# Fitting an antibody to a helical face of Cas2

How do you grip a protein surface where greasy side chains lie right beside charged and polar ones? Burying the first kind is usually favorable, while burying the second means replacing the water they lose. That was the problem posed by a helix and its neighboring strands and loops on the CRISPR-associated endoribonuclease Cas2 from Chlorobaculum tepidum.

The target was this: MLVLVTYDVNTETPAGRRRLRRIAKTCQNYGQRVQFSVFECNVDPAQWVKLRSKLLNEMDPKLDSLRFYFLGSNWQGRVEHEGAKEPRDLEGTLIL

The starting binder was an antibody Fv: VH: QVQLQQSGPRLVRPSQTLSLTCAISGDSVNSNLIAWSWIRQSPSRGLEWLGRTIYFNEWANDYAVSVKSRITVNPDTSRNQFTLQLNSVTPEDTALYYCARSNIGYGGGEFAYWGQGTLVTVSS VL: QSALTQPASVSGSPGQSITISCTGTSSDVGNYRLLTWYQQHPDKAPKVLLYYVSKRPSGVSSRFSGSKSGNTASLTISGLQAEDQADYHCSSQDDNGKTVFGGGTKLTVL

Predicted starting complex, target first:
């Protein structure tokens, strides 16, 4: 099951910058970064429950947003990448 | 409107298997991003989540560590229900047993729908 | 396993405000963002009062509010009424997404 995880974290404070790092780190354990704040996570039901719980526990719902897009199991034909910054190119990028 | 109807025996002998059924109406047991749980309640331990079966394009199970070696939760799509099997019961398994539904795609993991409860006594 | 600690009992008089605490162990503060409060009357299943610490489902009175400070979440009931006499449970999810419950609090309305 592919889940697209997108986030917008308020980084005006050190606490916000810390949340951003932890959210990105959690996503990296379950998927690949495809844009700066966008991960493609290929997960089974048990992994999804863990991933979701970790992300929702880390975010601040007054300051941050998370969006989950459930793309299903036959997702490769529904995803198109154009231009620079292939997912492999984004590996190892630090998140502020 | 989602409703959960429980059935099963109220008395089970020690060392036997406790088996309970939760029939679902107003939803499907294989609804995507839904978890179907068993929860029990006793005076000494309060509410205790036992485990769940989860459908998210495929089935997975997730169990509390305290019962993991003895528990099975099974979906049954043909009867639109799910079951609890708890093996090798002792008097400490005496409790009021509930089935419950939660959404794993949104919300806080809360159990918004519960069965009516089944008081199970484990005794000789 | 994360334990959630609640007082065994609290009491208040009609019209007062009361607060029920739910405290997790140590540095697992993140687990409190998925915190749910349930009300349970005798012989009935628990009913959701609040989720995500402070969000009310449709049909739940605005007299029920929630907050969080450090590793302690609080349920506040304002304008206490006789029908508020019930058991109250907090619940969260651990790092593996498993559900944990507090020990429960019996509220007596005097």
């Amino acid at each position: 099951m592919l889940v697209l995880v997108t986030y917008d974290v308020n980084t005006e404070t050190p606490a916000g910058r810390r949340r951003l790092r932890r959210i990105a780190k959690t996503c990296q354990n379950y998927g690949q970064r495809v844009q700066f704040s966008v991960f493609e996570c290929n997960v089974d039901p048990a992994q999804w429950v863990k991933l979701r719980s970790k992300l929702l526990n880390e975010m601040d719902p007054k300051l941050d947003s998370l969006r989950f897009y459930f793309l299903g199991s036959n997702w490769q034909g529904r995803v198109e990448h154009e231009g620079a910054k292939e997912p492999r190119d984004l590996e190892g990028t630090l998140i502020l | 409107q989602v409703q959960l109807q429980q059935s099963g025996p109220r008395l089970v002998r020690p060392s036997q298997t406790l088996s309970l059924t939760c029939a679902i109406s107003g939803d499907s047991v294989n609804s995507n991003l839904i978890a179907w749980s068993w929860i029990r309640q006793s005076p000494s331990r309060g509410l205790e989540w036992l485990g769940r079966t989860i459908y998210f394009n495929e089935w997975a199970n997730d169990y509390a560590v305290s019962v993991k070696s003895r528990i099975t939760v099974n979906p049954d799509t043909s009867r639109n229900q799910f079951t609890l099997q708890l093996n090798s019961v002792t008097p400490e398994d005496t409790a009021l047993y509930y089935c419950a539904r939660s959404n794993i795609g949104y919300g806080g993991g809360e159990f918004a729908y519960w069965g009516q409860g089944t008081l199970v006594t484990v005794s000789s | 396993q994360s334990a959630l600690t609640q007082p065994a009992s609290v009491s208040g008089s009609p019209g007062q405000s009361i607060t029920i605490s739910c405290t997790g162990t140590s540095s697992d503060v993140g687990n409190y963002r998925l915190l749910t409060w349930y009300q349970q009357h005798p012989d009935k299943a628990p009913k959701v009062l609040l989720y995500y610490v402070s969000k009310r489902p449709s049909g739940v009175s605005s007299r029920f509010s929630g907050s969080k400070s450090g590793n302690t979440a609080s349920l506040t009931i304002s304008g206490l009424q006789a029908e508020d006499q019930a058991d109250y449970h907090c619940s969260s999810q651990d790092d593996n997404g498993k559900t944990v419950f507090g020990g429960g609090t019996k509220l007596t309305v005097l």

Every structure and binding effect here was computed, and none was measured. Numbering runs sequentially along each chain, without an antibody scheme. Binder residues are labeled heavy or light, and all others belong to the target. Each mutant was made from, and compared with, the best design so far, which we'll call the parent.

## 1. Heavy Y106W and light L34N

The binder bearing heavy Y106W and light L34N was predicted to underperform the parent by a wide margin. Light Leu34 had rested against target Ser53 and Leu56, while heavy Tyr106 only grazed Arg52. Putting an amide beside Leu56 may have cost hydrophobic contact, but the mutant could not be placed reliably on the target, so neither substitution could be singled out.

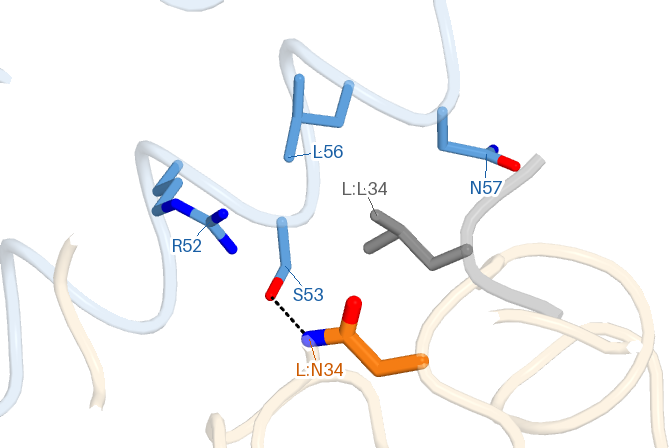
Light L34N near target Arg52, Ser53, Leu56 and Asn57, with the old side chain gray, the new one orange and target residues blue. The close-ups each come from a single predicted structure, whose polar contacts are dashed; some don't hold up in repeat predictions, and the text doesn't count them.

## 2. Light R33K and Q93L

Following light R33K and Q93L, the modelled complex was about equally stable. Light Arg33 had hydrogen-bonded to the Met59 backbone and leaned on Pro61, whereas lysine lay against target Leu56 and Asn57. Light 93 exchanged a hydrogen bond to Ser53 for nonpolar contact with Val49. These trades may have canceled out, and the parent stayed.

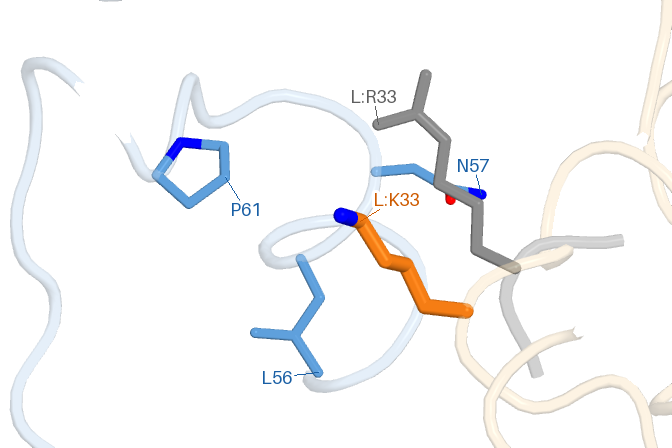
Light R33K near target Leu56, Asn57 and Pro61, with the old binder overlaid on the new pose.

## 3. Heavy E58Y

So here was the deal with heavy E58Y: it was predicted to bind worse. The glutamate had lain against target Pro45, but tyrosine only skimmed Pro45 and Met1, and light Leu34 lost touch with Ser53. A rigid ring apparently could not settle where the flexible chain had.

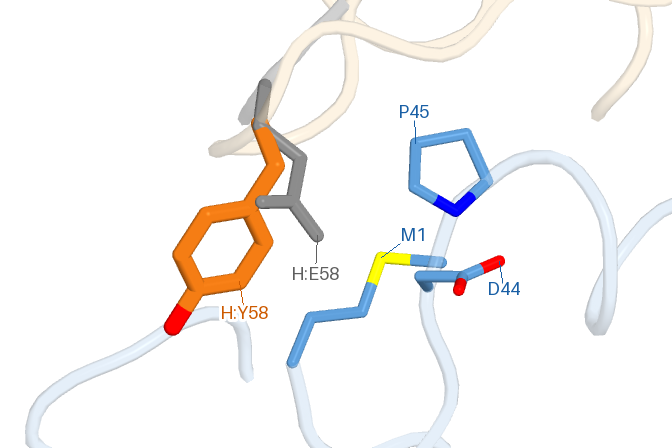
Heavy E58Y beside target Met1, Asp44 and Pro45.

## 4. Heavy A60V and G105L

The mutant carrying heavy A60V and G105L fell short of the parent in the predictions. Valine added Asp44 to alanine's contact with Pro45, and leucine pressed on Phe70, which glycine had hardly reached. But heavy Leu33 and Phe56 both came off Phe70, so the added bulk may have displaced useful packing.

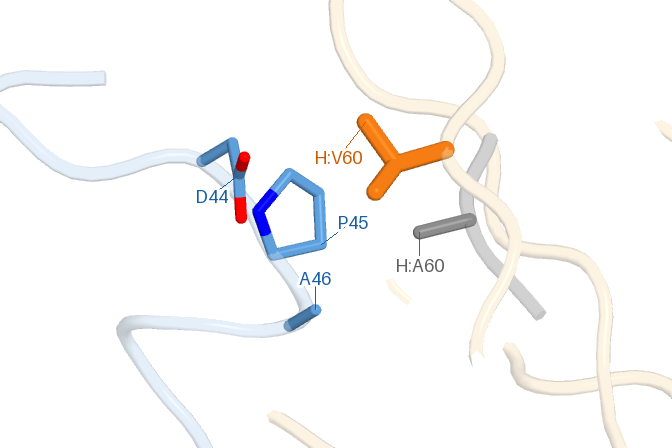
Heavy A60V beside target Asp44, Pro45 and Ala46.

## 5. Heavy G105W

After heavy G105W, the computed stability was about the same. Where glycine had brushed Trp48, Arg52 and Phe70, the indole lay against Phe70, and light Arg33 gained a salt bridge to Asp60. There was evidently room for a large side chain, but no net benefit, and glycine stayed.

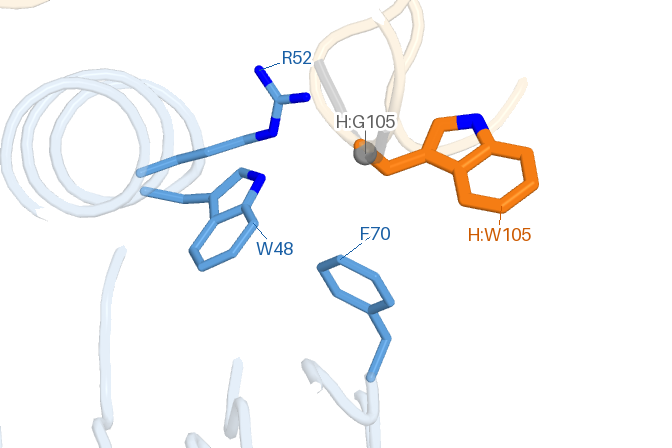
Heavy G105W with target Trp48, Arg52 and Phe70.

## 6. Heavy Y106D and G107Q

As for heavy Y106D with G107Q, the prediction was that it probably bound worse. Aspartate lost tyrosine's faint contact with Arg52, while heavy 107 kept its backbone hydrogen bond to that residue. Elsewhere, heavy Glu58 came close to target Asp44, and repulsion between those carboxylates may have contributed.

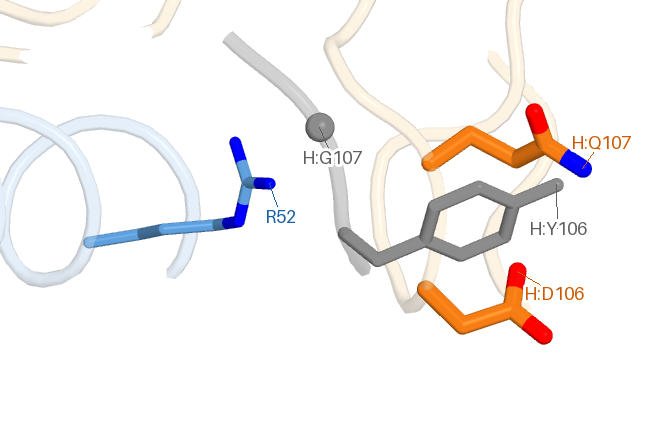
Heavy G107Q and Y106D with target Arg52.

## 7. Light N96W

The binder bearing light N96W was predicted to underperform the parent. Both side chains lay against target Lys50, so the larger ring found no new partner. Light Leu34 slipped off Ser53, but hydrogen bonds appeared elsewhere, leaving no clear explanation for the decline.

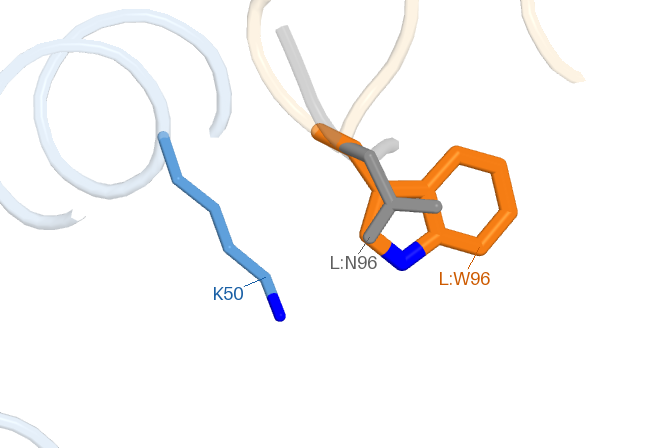
Light N96W beside target Lys50.

## 8. Heavy W59L

Following heavy W59L, the complex was predicted to be about as stable as before. Neither side chain made lasting contact with the target, which may explain the tolerance, although contacts shifted elsewhere. The starting design remained the parent.

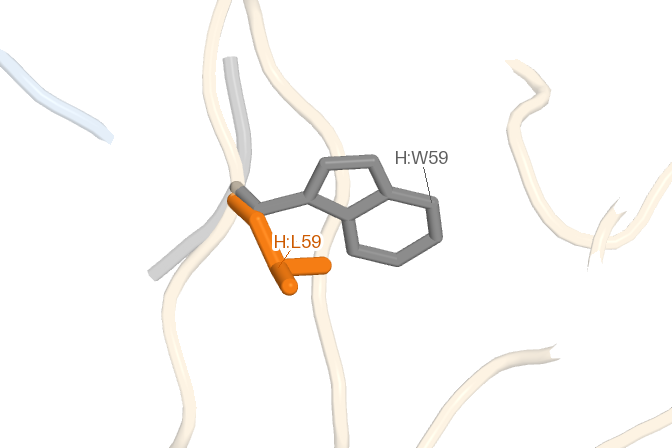
Heavy W59L, with no target residue near enough to draw.

## 9. Heavy N57D and G107R

Here was the deal with heavy N57D plus G107R: predicted binding was slightly better. Heavy Asn57 had hovered near Met1, Gly72 and Ser73, whereas aspartate hydrogen-bonded to the Ser73 backbone, a natural role for a carboxylate. Arginine preserved glycine's backbone bond to Arg52. The new bond was a plausible contributor, but the substitutions came together, and both were carried forward.

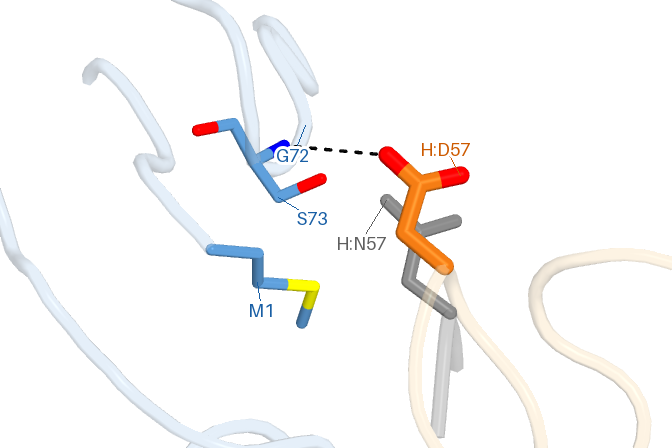
Heavy N57D with target Met1, Gly72 and Ser73.

## 10. Heavy I54H

The heavy I54H mutant trailed its parent in predicted binding. Isoleucine had sat against Pro45. Histidine kept that contact, reached Val49 and hydrogen-bonded to the Pro45 backbone. However, heavy Phe56 left Phe70, and heavy Glu58 lost a bond to the Met1 backbone. Those losses, or the cost of burying a polar ring, may have outweighed the gains.

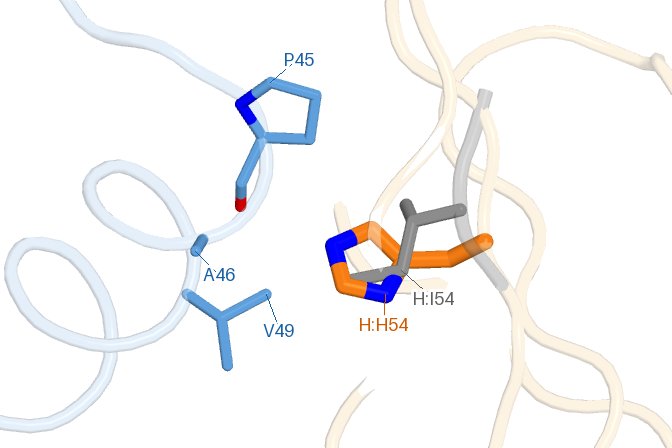
Heavy I54H with target Pro45, Ala46 and Val49.

## 11. Light K55R and Q93L

With light K55R and Q93L, the modelled complex was about equally stable. Light 55 stayed positive and had no lasting target contact. In this parent light Gln93 only grazed Val49 and Ser53, and so did leucine. Little seemed to be at stake at either position, and neither substitution was kept.

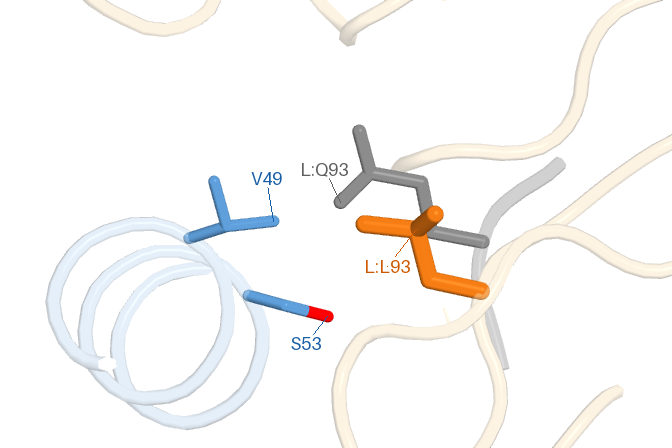
Light Q93L near target Val49 and Ser53.

## 12. Light N96W

And light N96W on the current parent? It was predicted to bind about the same, and was left behind. Asparagine's hydrogen bond to Lys50 gave way to a glancing contact, suggesting that the bond was dispensable. The same substitution had hurt the starting design, so its effect apparently depended on the surrounding interface.

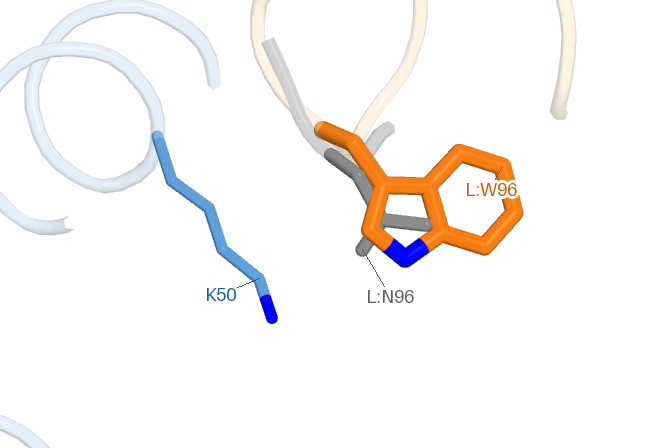
Light N96W with target Lys50.

## 13. Heavy R107K

The binder bearing heavy R107K slightly outperformed the parent in the predictions and replaced it. Both residues bonded to target Arg52 through the backbone, so the contacts did not explain the gain. Lysine keeps the charge with a smaller head group, which was perhaps easier to accommodate.

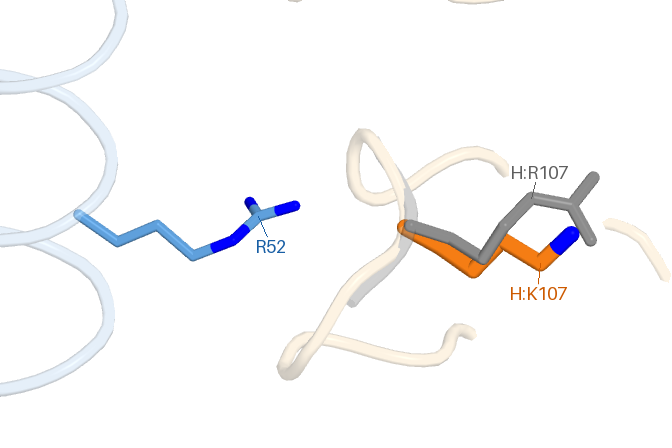
Heavy R107K beside target Arg52.

## 14. Light Y32Q and D95N

Following light Y32Q and D95N, computed stability hardly changed. Glutamine made a backbone hydrogen bond to target Asn57, where tyrosine had lacked a regular partner. Light 95 kept its backbone bond to Lys54 and added a bond to target Asn57. Such bonds may merely have replaced ones to water, and the parent stayed.

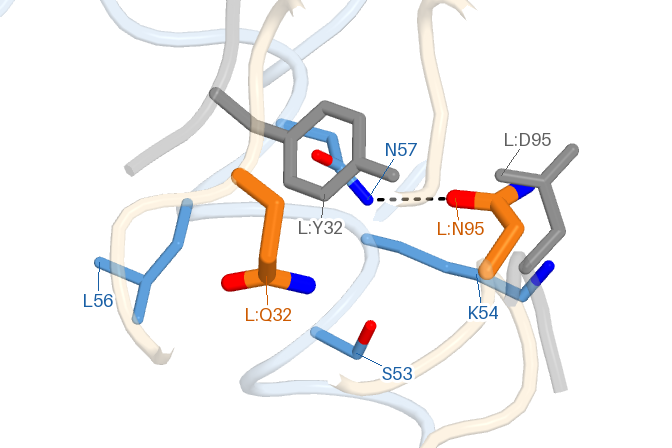
Light D95N and Y32Q with target Ser53, Lys54, Leu56 and Asn57.

## 15. Heavy F56H and light R33V

The story with heavy F56H and light R33V was weaker predicted binding. Phenylalanine had covered Met1, Phe70 and Gly72, while the smaller, more polar histidine held only Met1. Arginine had reached Pro61, while valine just brushed Leu56. Both chains gave up packing, and either loss could have mattered.

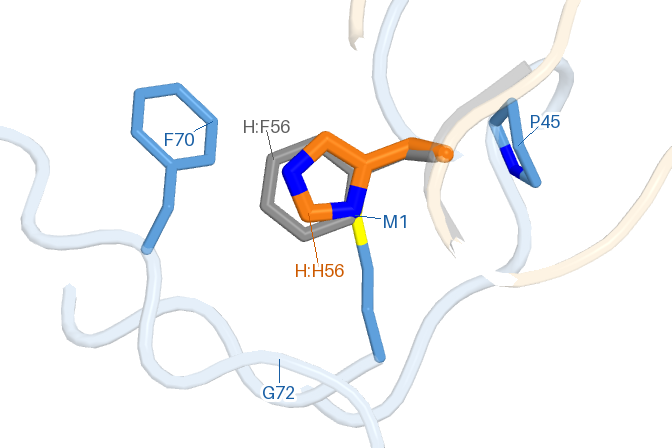
Heavy F56H with target Met1, Pro45, Phe70 and Gly72.

## 16. Heavy N61M and light L34Y

The mutant with heavy N61M and light L34Y was predicted to perform like the parent and was not kept. Heavy 61 scarcely met Ala46 in either form. Tyrosine traded leucine's packing against Ser53 and Leu56 for slight contact with Arg52 and Leu56. Heavy Leu33 and Phe56 both picked up Trp48, which may have compensated.

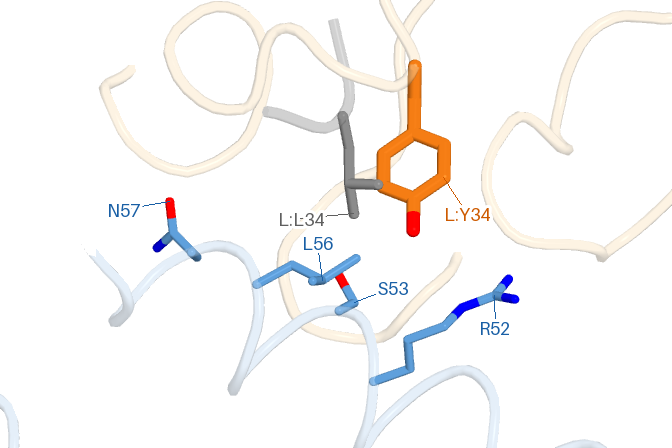
Light L34Y near target Arg52, Ser53, Leu56 and Asn57.

## 17. Heavy I104Y and light D95S

Following heavy I104Y and light D95S, the modelled complex was more stable, and both substitutions entered the parent. Tyrosine kept isoleucine's backbone bond to Trp48 and its contact with Val49. It also lay against Arg52, whose backbone hydrogen-bond partner shifted from heavy 104 to heavy Gly108. Serine lost aspartate's backbone bond to Lys54. An aromatic ring is a good neighbor for arginine, which could explain the gain, though removing the light-chain charge might also have helped.

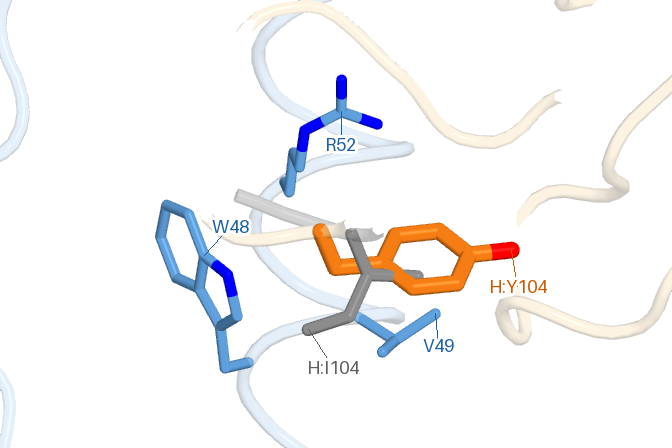
Heavy I104Y with target Trp48, Val49 and Arg52.

## 18. Heavy Y106S and light R33K

So here was the deal with heavy Y106S and light R33K: the mutant was expected to bind worse. Lysine exchanged arginine's packing against Leu56 and Pro61 for hydrogen bonds to the backbones of target Asn57 and Met59. Serine grazed Arg52, where tyrosine had made no lasting contact. Meanwhile, Arg52 lost its packing with heavy Tyr104 and its bond to heavy Gly108. The new polar contacts seemingly could not repay those losses.

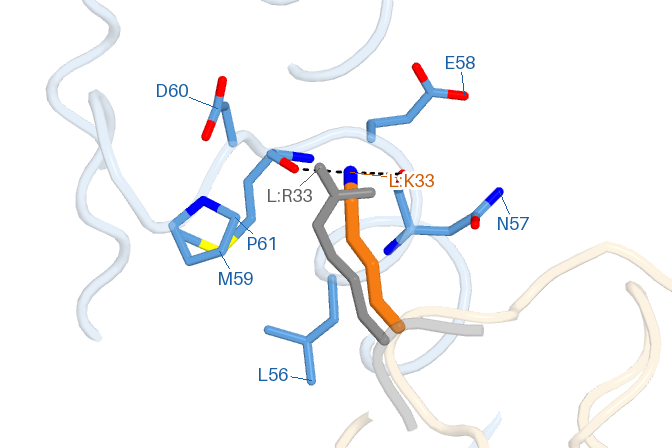
Light R33K beside the target stretch from Leu56 to Pro61.

## 19. Heavy Y104I and light D28G

The binder bearing heavy Y104I and light D28G was predicted to underperform the parent. Isoleucine held Trp48 and Val49 but lacked tyrosine's packing against Arg52, while light 28 had no lasting target contact either way. This strengthened the case for tyrosine, although the second substitution kept it from being a clean test.

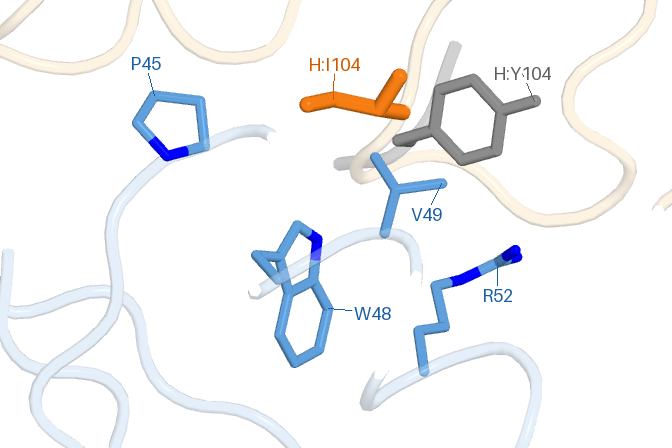
Heavy Y104I with target Pro45, Trp48, Val49 and Arg52.

## What the predictions favored

The best design overall was mutant 17: VH: QVQLQQSGPRLVRPSQTLSLTCAISGDSVNSNLIAWSWIRQSPSRGLEWLGRTIYFDEWANDYAVSVKSRITVNPDTSRNQFTLQLNSVTPEDTALYYCARSNYGYKGGEFAYWGQGTLVTVSS VL: QSALTQPASVSGSPGQSITISCTGTSSDVGNYRLLTWYQQHPDKAPKVLLYYVSKRPSGVSSRFSGSKSGNTASLTISGLQAEDQADYHCSSQDSNGKTVFGGGTKLTVL

It carried heavy N57D, I104Y and G107K, plus light D95S. It was predicted to bind far better than the start, with moderate confidence in the modelled interface.

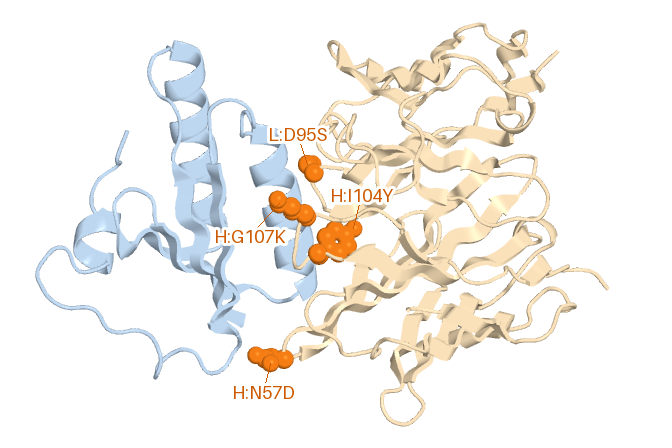
The whole final complex, with the target pale blue, the binder pale orange and side chains that differ from the start as orange spheres.

So what did this target want? On the heavy chain, the predictions favored nonpolar cover: Leu33 and Phe56 over target Met1 and Phe70, and Ile54 and a small Ala60 against target Pro45. Beside them, a flexible heavy Glu58 lay along Pro45, and heavy Asp57 accepted hydrogen bonds from Ser73. At the helix, the favored design put aromatic heavy Tyr104 against Val49 and Arg52, with backbone bonds from that loop to Trp48 and Arg52. Lysine was slightly preferred to arginine at heavy 107.

Farther along, light Arg33 supplied a long side chain spanning Leu56 and Pro61, and light Leu34 a hydrophobic one against Ser53 and Leu56. Polar light Asn31, Tyr52 and Asn96 bonded to target Ser53, Arg52 and Lys50, respectively.

The predictions argued against histidine at heavy 54 and tyrosine at heavy 58, and gave no reason to put tryptophan at light 96. More tentatively, since those substitutions came in pairs, they discouraged smaller polar residues at heavy 56 and light 34, and giving up established packing for extra hydrogen bonds.